User: The target is a DUF2442 domain-containing protein from Bifidobacterium.

Target sequence: MWVTDAVALDGSHVALRFSDGHCGVLDMSPYMDDGVFKRLRDPNVFKTARAGVSTVEWDNGTIDVAPETAYAQAVPFGA

Starting nanobody: QVQLQESGGGLVQAGGSLRLSCAASGSLSNLLAMGWYRQAPGKQRELVAAIFSDGGTLYANSVKGRFTISRDNAANTVYLQMNSLKPEDTAVYYCNVLLLTSEGRFRHYWGQGTQVTVSS

Structure prediction before any mutation:
């Protein structure tokens, strides 16, 4: 299971599409107090969200989320 | 080719209300979300509210409890009821739709924008 497309919706939410074709919204705000994810508080960093090799990434790949975490935590839409 | 027709903006005193409407037409297969963004001078465009194809909603913290998004699915029309308006809500408001292309990619479409001005 991997992320095939990603787009930031605002400064903390990203729409994701997965390899099985479903879509979800991932809220990154719960993670933004931790480590490298603190940099996502900057909207100029957050807007760089994109699908990397297997998951959503920001800042040219320096920040990412494990693909299984993205899949488990994204709230599905568009069934 | 998606066309968005916005209406309902204008000038209102603080504490007042406005209702924005946006009708979408054209190639709307795989519509995932409709919503509203706003941009004040010198600021980045920000999400105000979105409504997803399953009915779920997302609001900016600054508007929660004051703004309500709703959708008429049959007419592909989204509405934003804006109550208790504040001068800081002054901005150009843009209708937005999010589609999934046939290639499996997200794509945003934008309206022309409608000015909302809230006077103190």

Reply: All structures and binding outcomes discussed here are computed rather than measured.

User: Numbering sequentially, what do D54E and G56R do together in the nanobody's CDR2?

Reply: Predicted affinity increases, and this candidate becomes the reference. Asp54 lies against target Phe77, whereas the longer Glu54 meets Gly78. Gly56 has no steady contact, but Arg56 reaches target Val75. The extra reach may help, though neither mutation can be credited alone.

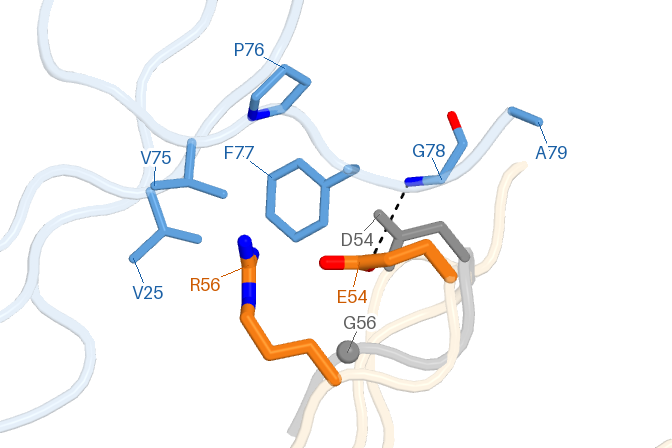
D54E and G56R near target Val75, Phe77 and Gly78, with old side chains gray, new ones orange and target residues blue. These views use one predicted model apiece and draw its polar contacts as dashes; the text counts only contacts that most of the models share.

User: What about G104A in CDR3?

Reply: It is predicted to be deleterious. Alanine, like glycine, only grazes target Asp5 and Arg17, and binder Arg56 gains a hydrogen bond to the target's Val75 backbone. These contacts don't explain the loss; the loop may need glycine's flexibility.

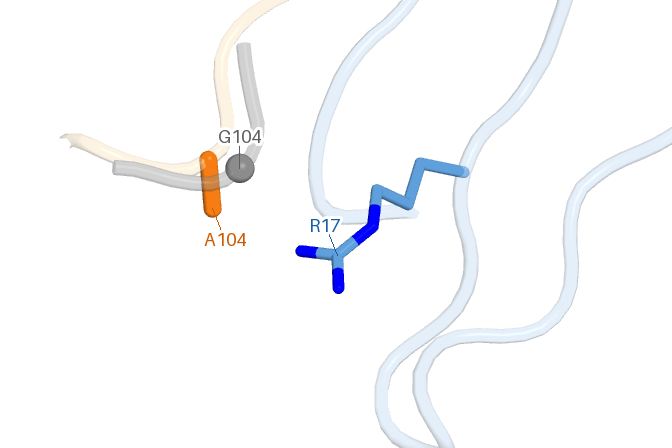
G104A beside target Arg17.

User: And serine there, G104S?

Reply: The predicted loss is large, although Ser104 rests against target Arg17 and binder Arg56 hydrogen-bonds to the target's Pro76 backbone. Both replacements suggest a backbone shape that suits glycine, so Gly104 stays.

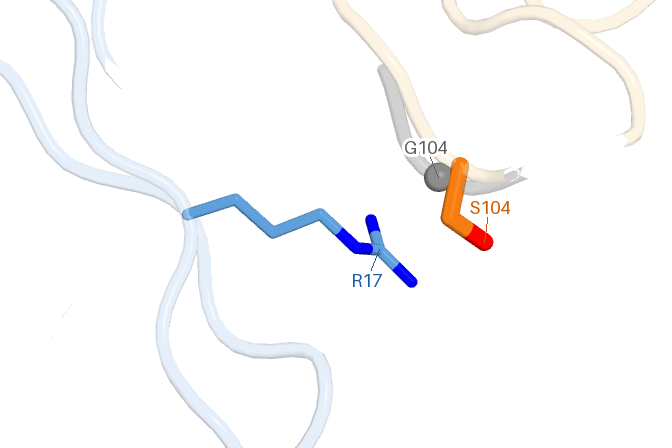
G104S beside target Arg17.

User: How does A33M in CDR1 fare?

Reply: It is predicted to strengthen binding. Ala33 makes no lasting contact, while methionine extends to target Leu9, probably burying more hydrophobic surface. Met33 joins the reference.

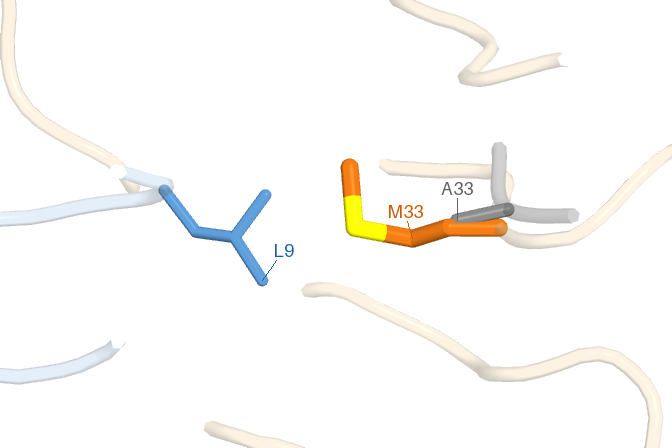
A33M with target Leu9.

User: What happens with L58F in CDR2?

Reply: Predicted affinity decreases. Phenylalanine keeps leucine's contact with target His13, and Arg56 gains a hydrogen bond to the target's Pro76 backbone. However, binder Phe52 loses target Leu9 and binder Leu100 loses target Cys23, suggesting that the ring disturbs the wider fit.

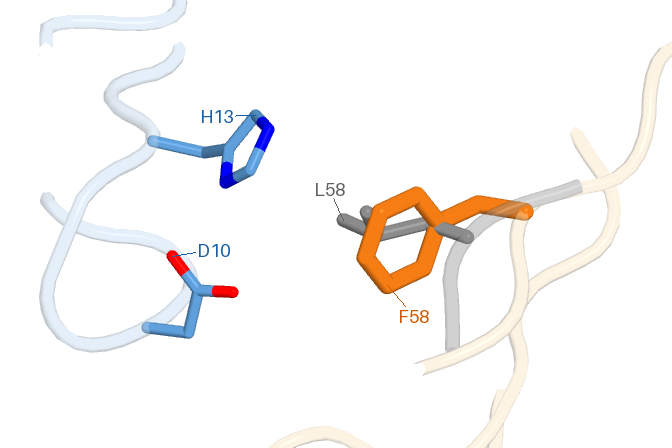
L58F near target Asp10 and His13.

User: And adding a hydroxyl in CDR3, with F106Y?

Reply: That is predicted to weaken binding greatly. Phe106 nestles among target Asp5, Ala6, Val7, Ala15, Leu16, Arg17 and Cys23, with its backbone hydrogen-bonded to Asp5. Tyrosine keeps that bond and adds one to the Leu16 backbone, but loses Ala6 and Cys23. Binder Leu100 also loses Cys23. The pocket seems too snug and nonpolar for a hydroxyl.

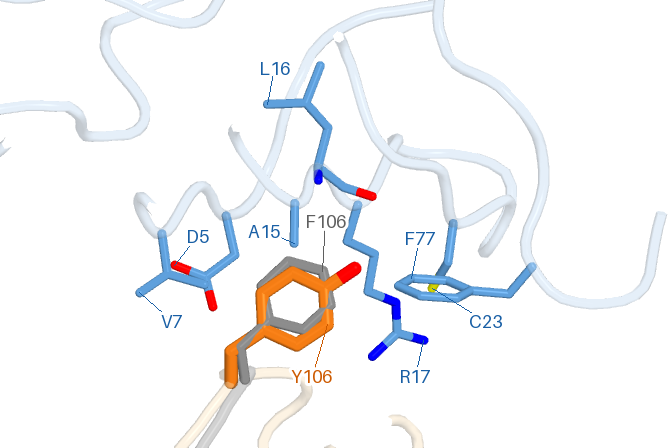
F106Y among target Asp5, Val7, Ala15, Leu16, Arg17 and Cys23.

User: What does F52E do in CDR2?

Reply: It brings a predicted loss. Phe52 spans target Leu9, Val25 and Phe77, while glutamate retains only Phe77. A carboxylate is probably a poor match for this hydrophobic patch.

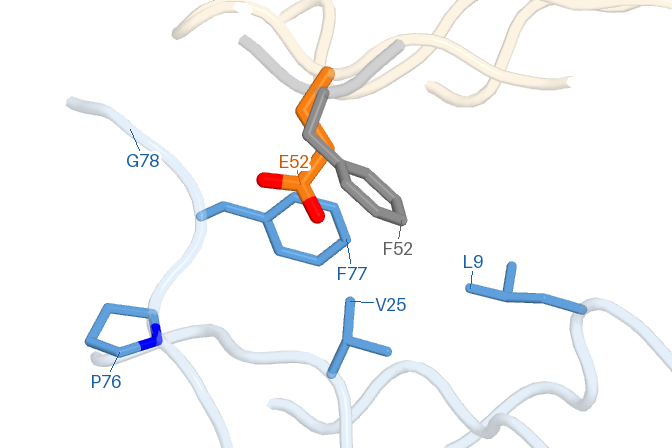
F52E near target Leu9, Val25 and Phe77.

User: How about L100K in CDR3?

Reply: Predicted affinity decreases sharply. Leu100 sits against target Arg17 and Cys23, but with lysine no reliable binding arrangement emerges. Placing a positive charge beside Arg17 is a plausible cause.

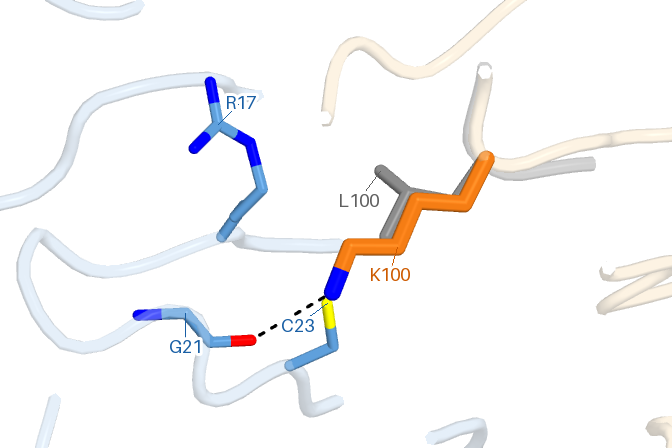
L100K near target Arg17, Gly21 and Cys23.

User: Suppose S53L and L58T are combined in CDR2.

Reply: The pair is predicted to be strongly deleterious. Ser53's hydrogen bond to the target's Gly78 backbone disappears, as does Leu58's contact with target His13, and neither replacement finds a steady partner. Binder Met33 and Leu100 also lose target Leu9 and Cys23, respectively. Leucine lacks serine's hydroxyl and threonine is short, but their separate effects are unknown.

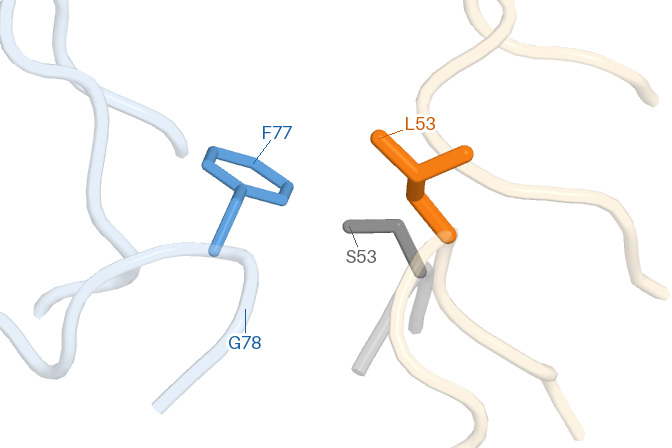
S53L near target Phe77 and Gly78.

User: What about L32Y in CDR1 with F106R?

Reply: There is a large predicted loss. In the reference, Leu32 touches target Phe77 and Phe106 fills its pocket, whereas this candidate cannot be placed on the target with confidence. Charge in the pocket could be responsible, though the pair doesn't isolate it.

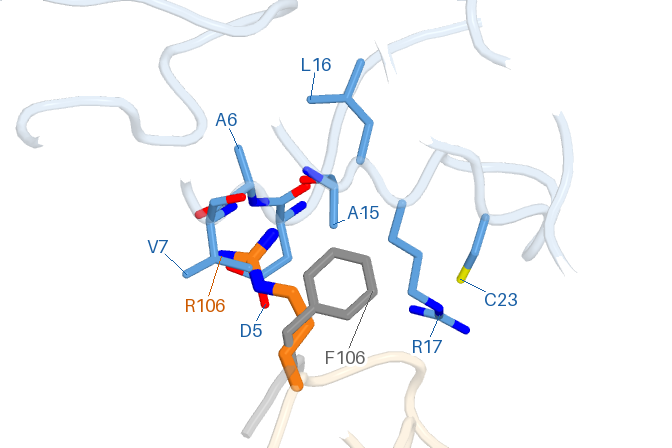
F106R laid onto the reference's pose, among target Asp5, Val7, Ala15, Arg17 and Cys23.

User: And the two isomer swaps L32I and L58I?

Reply: Together they are predicted to weaken binding. Ile32 still touches target Phe77, and Ile58 still touches His13. Elsewhere, binder Glu54 moves from Gly78 to Phe77, Leu98 gains Val7, Phe106 gains Phe77, and Leu100 loses Cys23. Different branching may shift the fit, but this mixed picture gives no clear explanation.

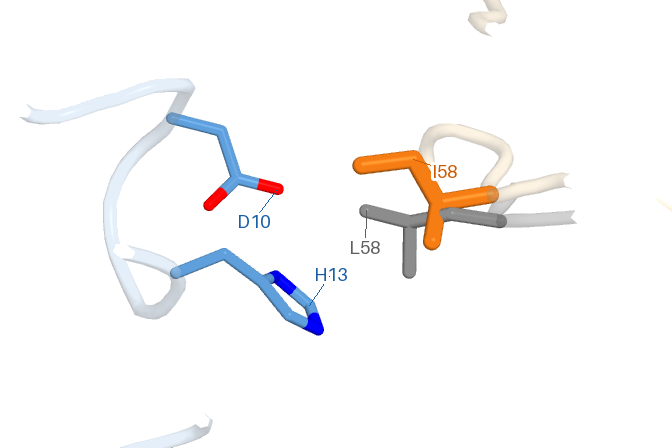
L58I near target Asp10 and His13.

User: What does S53E do?

Reply: It is predicted to be neutral, so the reference keeps serine. Glutamate gives up the hydrogen bond to the target's Gly78 backbone and only brushes Phe77 and Gly78. That bond appears dispensable.

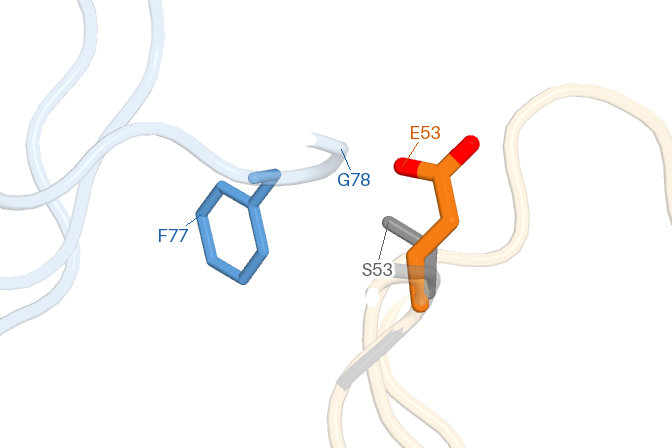
S53E near target Phe77 and Gly78.

User: And R105Y in CDR3?

Reply: Predicted affinity is essentially unchanged, and Arg105 stays. Arginine lies against target Asp5 and forms a salt bridge with it, while tyrosine keeps only the packing. The charge pairing may add little, or the ring may compensate.

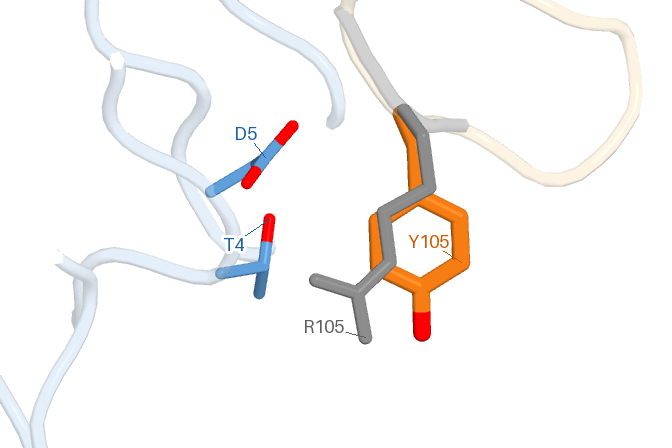
R105Y near target Thr4 and Asp5.

User: How does L58K fare?

Reply: It is predicted to be deleterious. Lysine keeps the contact with target His13 and adds a salt bridge to Asp10, while binder Glu54 gains Phe77. Yet binder Leu100 loses target Cys23, as in every candidate that replaces Leu58. Leucine's shape may matter more here than a charge pair.

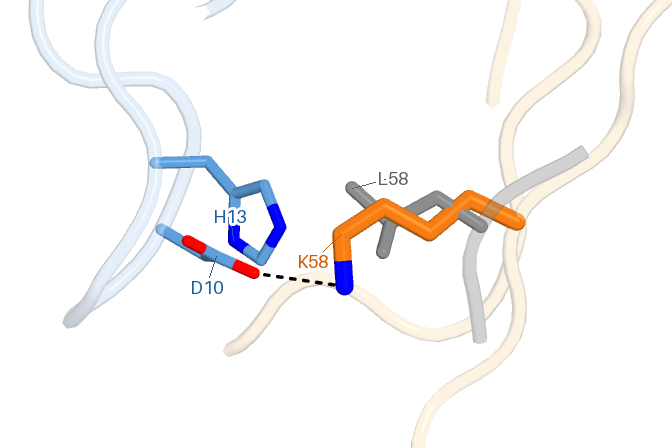
L58K with target Asp10 and His13.

User: What about F106R alone?

Reply: Predicted affinity decreases steeply, and no dependable pose is found. Arginine would put a positive charge where the phenyl ring meets target Val7, Ala15 and Cys23, close to Arg17. This mutation is enough to produce a large predicted loss without L32Y.

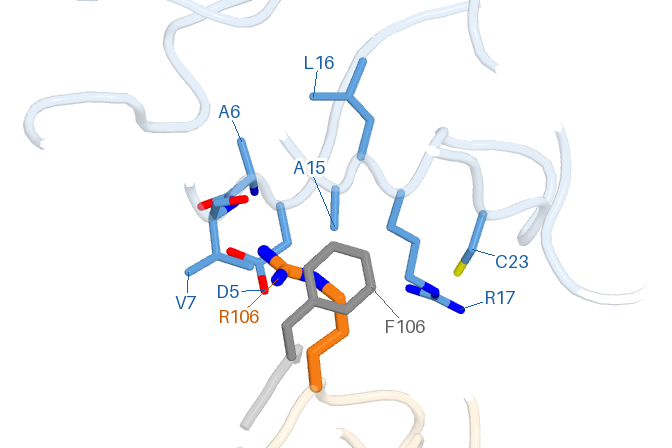
F106R laid onto the reference's pose, surrounded by target Asp5, Ala6, Val7, Ala15, Leu16, Arg17 and Cys23.

User: What happens with E54G in CDR2?

Reply: It gives a predicted gain and enters the reference. Glu54 touches target Gly78 and hydrogen-bonds to its backbone, whereas Gly54 forms a backbone-to-backbone hydrogen bond with Phe77. Binder Ser53 now bonds to the Phe77 backbone too, Leu98 meets Phe77, and Arg56 reaches Ala79. Removing the side chain probably lets CDR2 settle closer to the target's C-terminal loop.

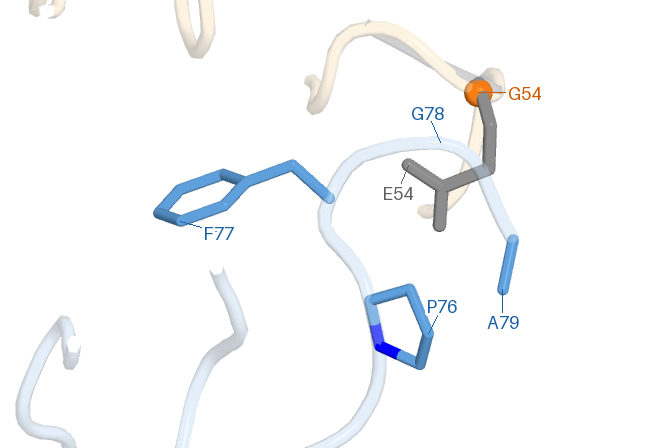
E54G beside target Pro76, Phe77, Gly78 and Ala79.

User: Which design is best overall?

Reply: The current reference, which carries A33M, D54G and G56R relative to the start. Its predicted affinity is much higher, and its interface is modelled with confidence.

Final nanobody: QVQLQESGGGLVQAGGSLRLSCAASGSLSNLLMMGWYRQAPGKQRELVAAIFSGGRTLYANSVKGRFTISRDNAANTVYLQMNSLKPEDTAVYYCNVLLLTSEGRFRHYWGQGTQVTVSS

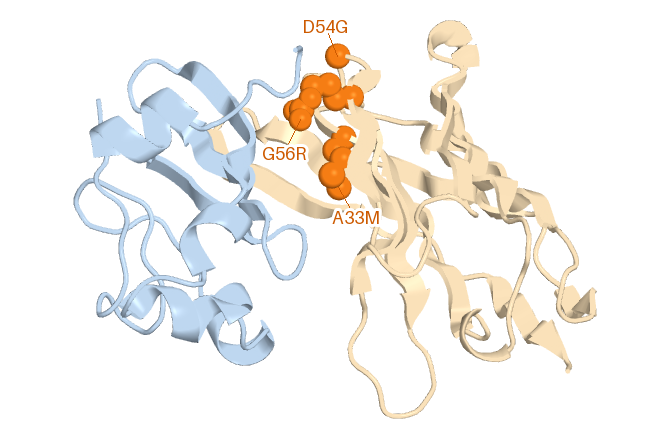
The whole final complex, with the target pale blue, the binder pale orange and side chains that differ from the start as orange spheres.

User: What does this target want from a binder?

Reply: The predictions favor hydrophobic side chains that fit closely: Phe106 in the pocket around target Val7, Ala15 and Cys23, Leu100 against Arg17 and Cys23, Phe52 across Leu9, Val25 and Phe77, Met33 on Leu9, and Leu58 on His13.

They also favor glycine at binder positions 54 and 104. Along the target's C-terminal loop, the best design has Leu32 and Leu98 on Phe77 and Arg56 on Val75 and Ala79. Its framework residues Tyr37, Gln44 and Leu47 contact target Leu9, Asn44 and Asp10, respectively, though their importance is untested. Binder positions 53 and 105 tolerate glutamate and tyrosine, respectively.

The predictions disfavor charge at binder positions 52, 58, 100 and 106, a hydroxyl on the ring at 106, added bulk at 58, and even small side chains at 104. An extra hydrogen bond or salt bridge does not appear to repay disturbed packing.